Mutating an antibody Fv against argininosuccinate lyase

The target was argininosuccinate lyase from Betaproteobacteria, possibly a single domain of it: MLKKAVLLGFLVLSGVSHAADADFTLVNRTGYALNEVYISPTQKDNWGKDRLGSNQLLNGQARKFKFGDTKNCVQDIKVIFTDDGSEVEWEGLNLCELDKITLRYNRKTREVSADTE

The starting Fv, numbered sequentially along each chain: VH: EVQLVQSGAEVKKPGASVKVSCKASGYTDTTRPMHWVRQAPGQGLEWIGGIFPGSGNAKYRQKFQGRVTMTADTSTSTVYMELSSLRSEDTAVYYCARGLGVSRRRYTPKAFGVWGQGTLVTVSS VL: DVQVTQSPSSLSASVGDRVTITCRSSQSLSDDPIFPGLSWYLHKPGKAPQLLIYEVSNRASGVPDRFSGSGSGTDFTLTISSLQPEDFATYYCMQSKTFPKTFGQGTKVEIK

Co-folded model of the target and the binder:
Amino acid sequence: MLKKAVLLGFLVLSGVSHAADADFTLVNRTGYALNEVYISPTQKDNWGKDRLGSNQLLNGQARKFKFGDTKNCVQDIKVIFTDDGSEVEWEGLNLCELDKITLRYNRKTREVSADTE
Amino acid sequence: EVQLVQSGAEVKKPGASVKVSCKASGYTDTTRPMHWVRQAPGQGLEWIGGIFPGSGNAKYRQKFQGRVTMTADTSTSTVYMELSSLRSEDTAVYYCARGLGVSRRRYTPKAFGVWGQGTLVTVSS
Amino acid sequence: DVQVTQSPSSLSASVGDRVTITCRSSQSLSDDPIFPGLSWYLHKPGKAPQLLIYEVSNRASGVPDRFSGSGSGTDFTLTISSLQPEDFATYYCMQSKTFPKTFGQGTKVEIK
């Protein structure tokens, strides 16, 4: 009785609330500050507004972005770095199938990676 | 292909202001930074500042701080640079410039690959 | 601010000569967080500047292979392996590691 009730509660809590949810956490571990973050559906005509507003996302910081239930799960992300104005983007990220994106920088390859979880 | 077209030459008196425009054709990414560079007669290239149209943030070289304002009109794909309190040493050709947007790369090179034709601003009494 | 200084300020050379222009930055550009922020430009009177080399050593599209860039740290070089008549111009390096972006003072290349 108790094990069955616990399993039902767990399934209700985990399965329904996250299935269509495009919310995710962006973690900056590049070593450098982000001045701007843009997130837009892949079929986009434009990026829209900077999602950081007047703030930056410093190295080691994380920011949760809320999209709720959206029909546009597949989106592109662009970041602009504070110190040099560099622009880096990733296309075709399914925000409904991930909870976290961690940005890292590899000094040897000179690549900024977006690791999804 | 992106082309940058600037407004025409201007003649101004000391103490006046000038506003130079830079319109991007084929400009579909309104967030891409735009930079302004000038060359006075007999002088080298000098970066003035840059604007990030998606946030409206601008960065200026310190010597221009307080005299320069950069703005963007994303509806017309146009960026503006306004320089006030003009002096004779502000006589120069003013260029807008930006990095190349390449669809096969994840980043835009920081080097200035696309330049406007230049706008001569003459400040004389 | 990061400053860049070019050497020489001017030079005279003949068609066919090998020309070397140096650019020294006040801070290392090897720790540029994303991409090496050293580029080279050609500028002729009455024309917009033209990008030659980006990210230290990459030739821009349409730039002849007689132009090459090299260097690391604080020291960078533009080389023209065999100078041509159309190469008489003023050459600039620019650092873009950080704001403000800064140009070298220029190197004027003249025919002897």

All structures and binding outcomes described here were computed rather than measured.

The first mutant combined heavy-chain Thr31Leu with light-chain Thr98Asp, and computed binding fell sharply. Heavy-chain Thr31 had rested against target Tyr38 and Trp47 while hydrogen-bonding to Lys78, and light-chain Thr98 had bonded to the backbone of target Asp83. Leucine lacks a hydroxyl, and the new aspartate may have been repelled by Asp83, but the mutant could not be placed reliably on the target. The starting design remained the template for further mutation.

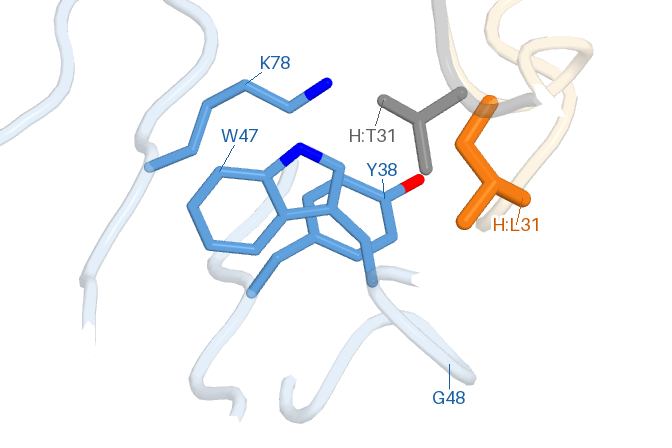
Heavy-chain Thr31Leu near target Tyr38, Trp47 and Lys78, with the old side chain gray, the new one orange and target residues blue. Each close-up shows one of several predicted models, with close polar atoms joined by dashes; the description keeps to bonds found in a majority of the models.

Heavy-chain Asn57Glu and Arg106Gly came next, and the pair was far inferior by the score. Asn57 had only grazed target Asn35, whereas Arg106 had lain against target Trp90 and formed a backbone hydrogen bond with Glu89. Glycine may have loosened this pairing with a target strand, though no dependable complex emerged to show it.

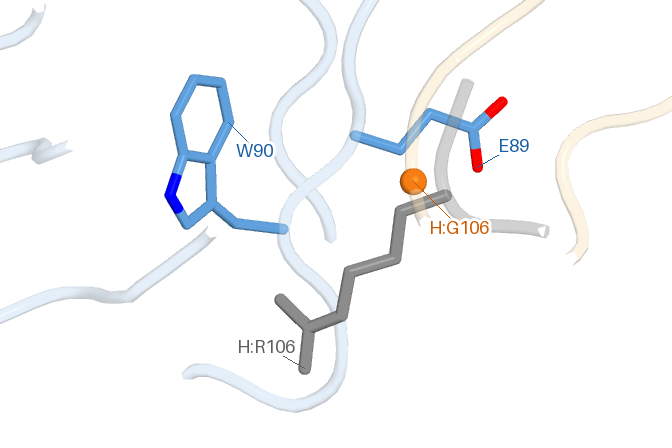
Heavy-chain Arg106Gly with target Glu89 and Trp90.

Heavy-chain Asn57Glu was then joined by light-chain Pro33Met and Ile34Pro, and computed binding went up. Glu57 still only brushed target Asn35. Light-chain Pro33 had offered a backbone hydrogen bond to target Tyr105, while methionine lay against target Tyr32 and Phe81. Light-chain Pro34 gave up isoleucine's packing on target Phe81 and Tyr105, but kept the backbone bond to Tyr105 and added one to Arg110. Flexible, nonpolar methionine plausibly suited this aromatic patch, although no mutation could be credited alone. All three entered the template.

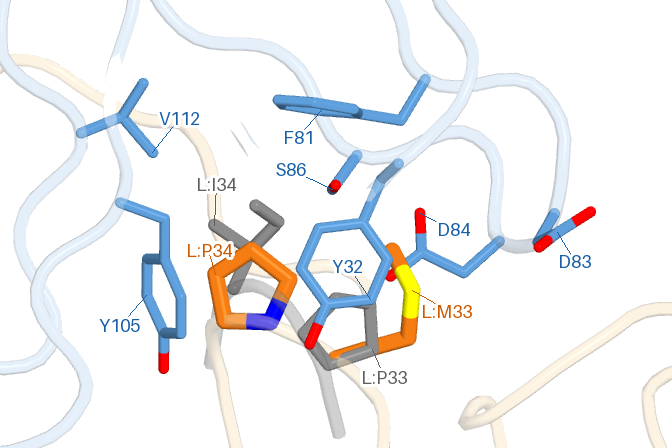
Light-chain Pro33Met and Ile34Pro with target Tyr32, Phe81 and Tyr105.

With heavy-chain Gly54Phe and light-chain Ser30Asn and Asp32Ile, the Fv was expected to be a much weaker binder. Gly54 had skirted target Glu36, Tyr38 and Asp50, Ser30 had just reached target Arg110, and Asp32 had no consistent partner. A phenyl ring may have been too bulky for the glycine's site, but the mutant's placement was uncertain.

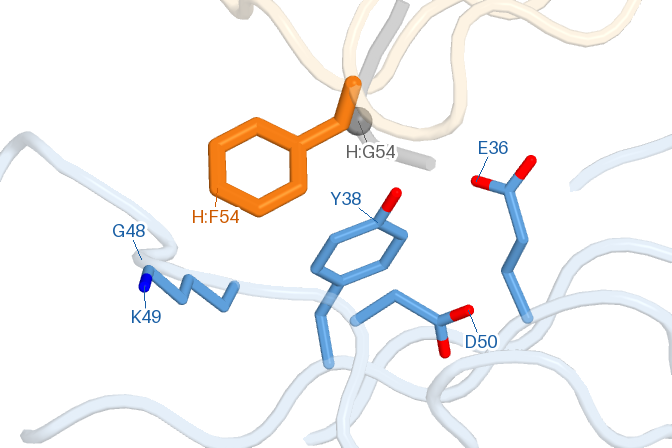
Heavy-chain Gly54Phe beside target Glu36, Tyr38 and Asp50.

Heavy-chain Asp29Trp with light-chain Asp31Glu and Met33Ile sent computed binding far down. Asp29 had made a salt bridge to target Lys78, which tryptophan cannot form, and a hydrogen bond to Trp47. Also at stake were Asp31's backbone bond to target Arg107 and Met33's aromatic contacts. No trustworthy structure distinguished these possible losses.

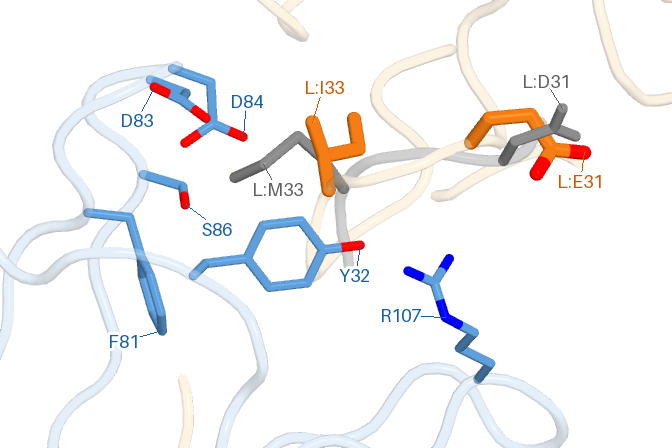
Light-chain Met33Ile and Asp31Glu with target Tyr32, Phe81 and Arg107.

The mutant bearing heavy-chain Arg106Ile and light-chain Met33Phe was greatly inferior by the score. Isoleucine kept arginine's contact with target Val88 but lost Trp90 and the backbone bond to Glu89. Phenylalanine touched target Tyr32 but no longer Phe81. Hydrophobicity alone apparently did not replace the reach of the two flexible side chains.

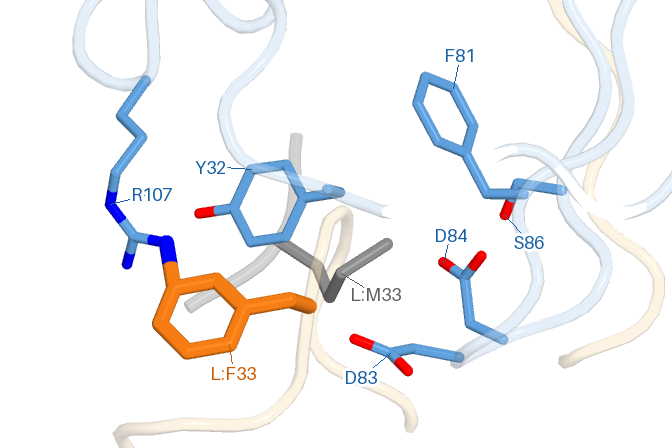
Light-chain Met33Phe with target Tyr32 and Phe81.

Heavy-chain Arg32Tyr, together with light-chain Met33Tyr and Pro34Leu, lowered computed binding steeply. Arg32 had formed a salt bridge with target Glu87, which neutral tyrosine could not preserve. The light-chain mutations may also have disturbed the loop facing target Phe81, Tyr105 and Arg110, but the new contacts could not be established.

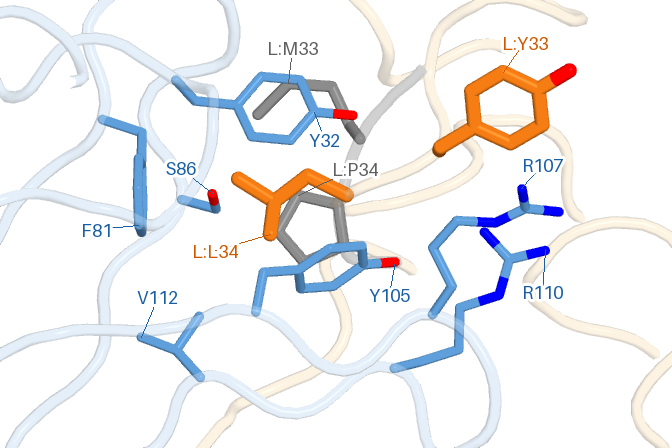
Light-chain Pro34Leu and Met33Tyr with target Tyr32, Phe81, Tyr105 and Arg110.

Heavy-chain Asp29Lys, tested alone, was expected to give a far weaker binder. No convincing complex resulted. Aspartate had sat near the like-charged target Glu87, so a positive charge might have seemed attractive. The result suggested that its bonds to target Lys78 and Trp47 mattered more, and that lysine was repelled by Lys78.

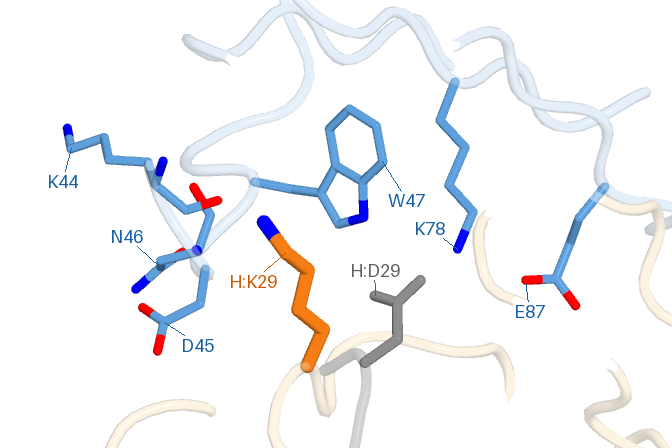
Heavy-chain Asp29Lys, overlaid on the template's pose, with target Trp47, Lys78 and Glu87.

When heavy-chain Thr31Glu was paired with light-chain Phe99Trp, computed binding dropped a long way. Thr31 had fitted against target Tyr38 and Trp47, and Phe99 had covered the target loop from Asp83 to Gly85, with a backbone bond to Asp83. Either larger replacement could have crowded its site, though the modelled arrangement was too uncertain to tell.

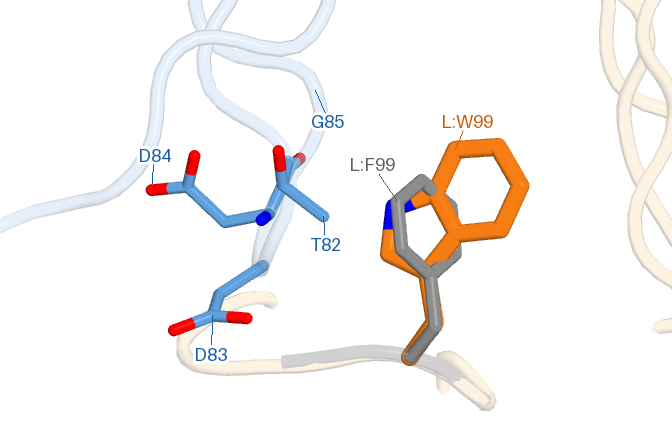
Light-chain Phe99Trp, overlaid on the template's pose, with target Asp83, Asp84 and Gly85.

Heavy-chain Ser103Arg was superior by the score. Neither serine nor arginine held a steady contact with the target, so the contacts did not explain the gain. The mutation was carried into the template.

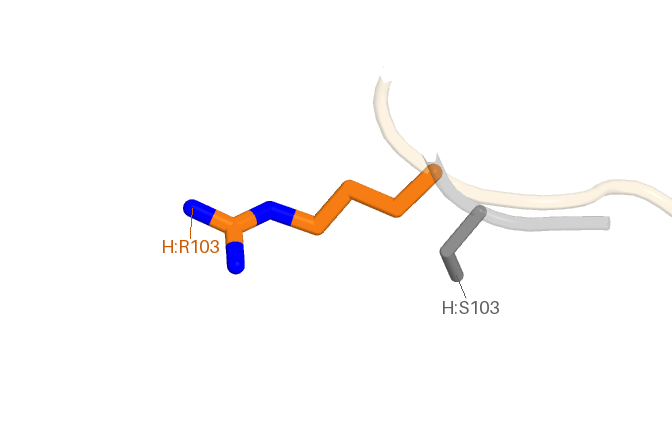
Heavy-chain Ser103Arg, with no target residue close enough to draw.

Heavy-chain Thr31Ile and Arg106Glu plus light-chain Asp32Pro produced a large fall in computed binding. Ile31 touched target Tyr38, Trp47 and Lys78 but lacked threonine's hydrogen bond. Glu106 lost arginine's hold on target Val88, Glu89, Trp90 and Val112, perhaps partly through repulsion by Glu89. Pro32 merely grazed target Tyr105, and the backbone bonds from light-chain positions 30, 32 and 34 to target Arg110 disappeared.

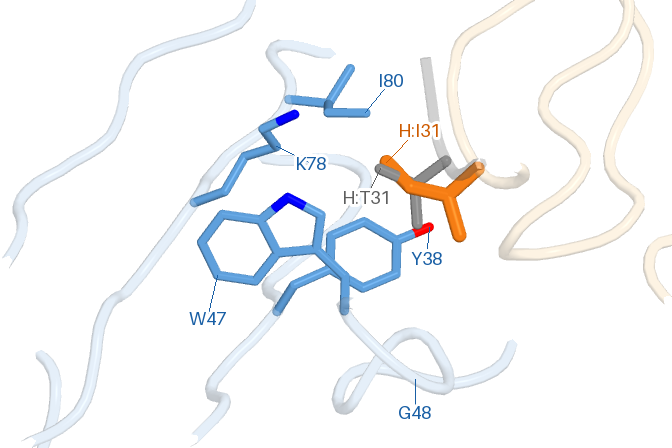
Heavy-chain Thr31Ile with target Tyr38, Trp47 and Lys78.

A mutant with heavy-chain Ser55His and Glu57Ser and light-chain Met33Val was expected to bind much more weakly. His55 traded serine's hydrogen bond to target Glu36 for a backbone bond to Tyr38, and Ser57 lost the bond that glutamate by then made to target Asn35. Val33 bonded through its backbone to target Tyr32 but lacked methionine's packing across the aromatic patch. The Fv shifted, and new contacts from light-chain Pro34 and Phe35 evidently did not compensate.

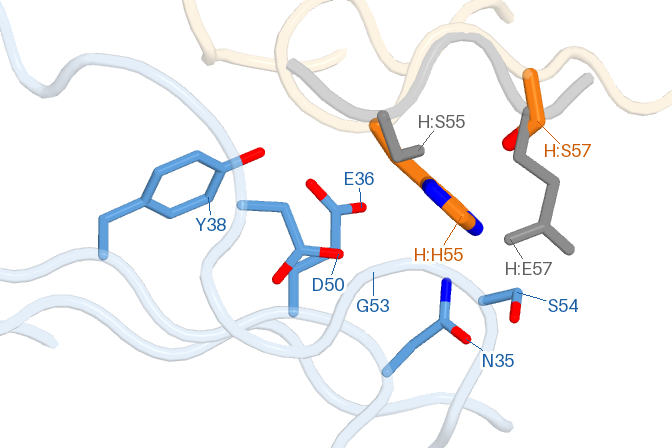
Heavy-chain Ser55His and Glu57Ser with target Asn35, Glu36 and Tyr38.

Heavy-chain Gly54Arg and Tyr107Phe with light-chain Asp32Ile proved far inferior by the score. Gly54 and Tyr107 had touched the target only lightly, while Asp32's backbone had bonded to target Arg110. No reliable placement was found. Crowding at position 54 would fit both this result and the earlier phenylalanine, but both mutants also carried Asp32Ile, which could equally have been responsible.

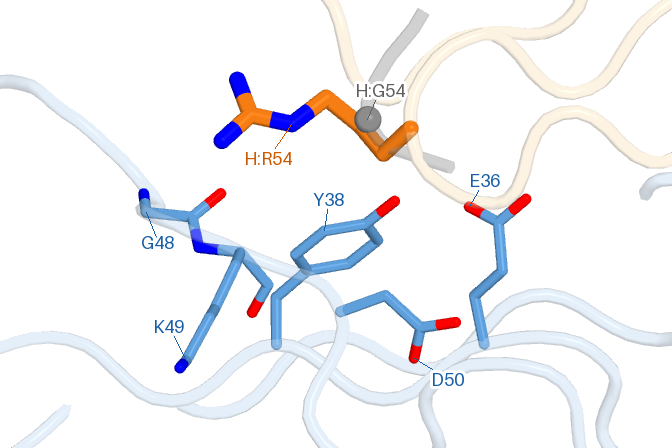
Heavy-chain Gly54Arg beside target Glu36, Tyr38 and Asp50.

Heavy-chain Tyr107Ile with light-chain Lys101Arg raised computed binding. Tyrosine had only skimmed target Glu87 and Val88, whereas isoleucine settled against Val88, a plausible match of aliphatic side chains. Arg101 preserved lysine's hydrogen bond to the backbone of target Asp84. The gain came despite losses elsewhere, including light-chain Phe99's backbone bond to target Asp83. Neither mutation was tested alone, and both joined the template.

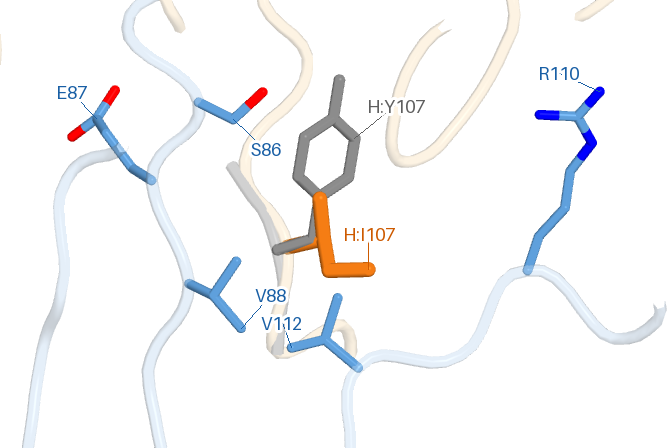
Heavy-chain Tyr107Ile with target Glu87 and Val88.

Heavy-chain Thr31Ser was expected to make a weaker binder. Serine retained both the packing against target Tyr38 and Trp47 and the hydrogen bond to Lys78, so the contacts gave no clear reason. Threonine's extra methyl group may have filled the site better or steadied the hydroxyl.

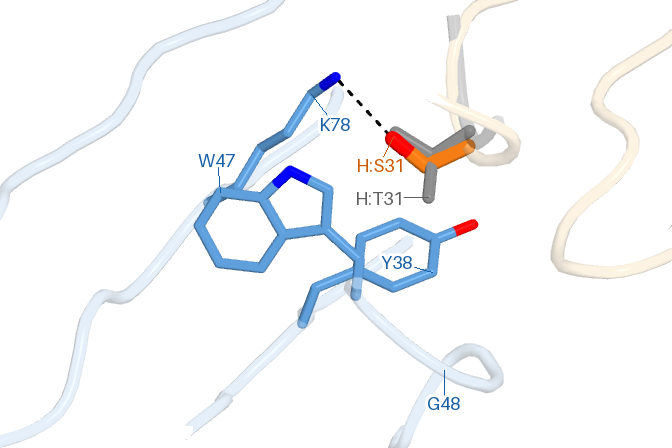
Heavy-chain Thr31Ser with target Tyr38, Trp47 and Lys78.

With heavy-chain Asp29Val and Arg32His, computed binding went down sharply. Val29 lost the bonds to target Trp47 and Lys78. His32 hydrogen-bonded to target Glu87 but lacked arginine's salt bridges to Glu87 and Glu89, and heavy-chain Ser55 also let go of target Glu36. New hydrogen bonds from heavy-chain Thr30 seemed a poor substitute for the paired charges.

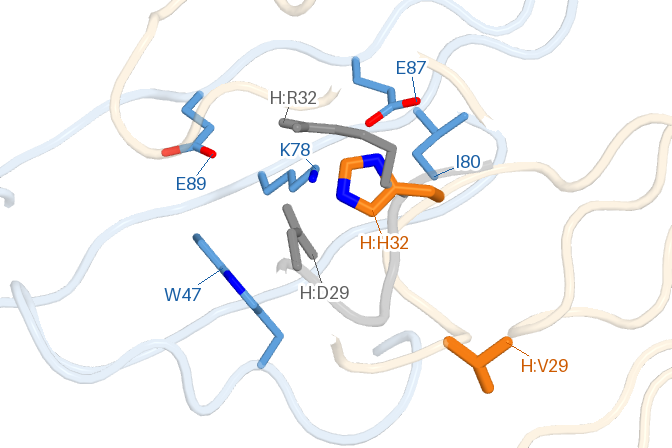
Heavy-chain Arg32His and Asp29Val with target Trp47, Lys78, Glu87 and Glu89.

The best design overall carried heavy-chain Asn57Glu, Ser103Arg and Tyr107Ile with light-chain Pro33Met, Ile34Pro and Lys101Arg, and was expected to be a far stronger binder than the starting Fv: VH: EVQLVQSGAEVKKPGASVKVSCKASGYTDTTRPMHWVRQAPGQGLEWIGGIFPGSGEAKYRQKFQGRVTMTADTSTSTVYMELSSLRSEDTAVYYCARGLGVRRRRITPKAFGVWGQGTLVTVSS VL: DVQVTQSPSSLSASVGDRVTITCRSSQSLSDDMPFPGLSWYLHKPGKAPQLLIYEVSNRASGVPDRFSGSGSGTDFTLTISSLQPEDFATYYCMQSKTFPRTFGQGTKVEIK

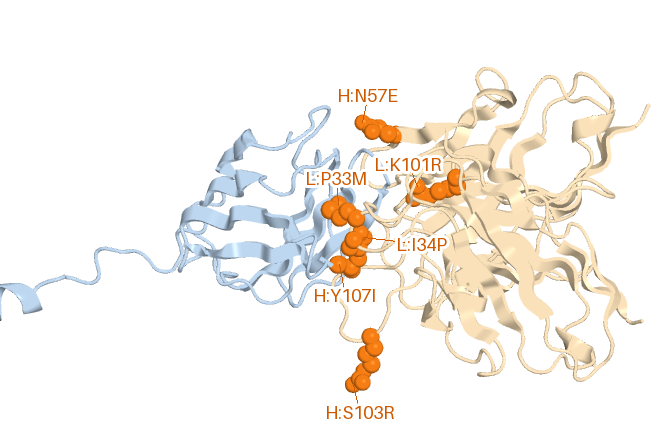
The whole final complex, with the target pale blue, the binder pale orange and side chains that differ from the start as orange spheres.

For this target, the predictions favored complementary charges on the heavy chain: Asp29 facing target Lys78, and Arg32 facing target Glu87 and Glu89. Between them, threonine was preferred at position 31, combining compact packing with a hydroxyl. Heavy-chain Arg106 and Thr108 paired with the backbone of the target strand from Glu87 to Glu89, while aliphatic Ile107 met target Val88. Arginine was also favored at heavy-chain position 103, for no visible reason. Heavy-chain Phe52 and Lys110 supplied packing and a salt bridge, respectively, but were never varied.

On the light chain, the favored designs laid flexible Met33 across target Tyr32, Phe81 and Tyr105, with Pro34 and the neighboring backbone bonding to target Arg110. Light-chain Phe99 and a basic residue at 101 held the target loop around Asp84.

The clearest things to avoid were reversing the charge of heavy-chain Asp29 and, less severely, trimming Thr31 to serine. The predictions also disfavored bulk at heavy-chain positions 54 and 55 and replacement of heavy-chain Arg32, heavy-chain Arg106 or light-chain Met33, though that evidence came only from combined mutations.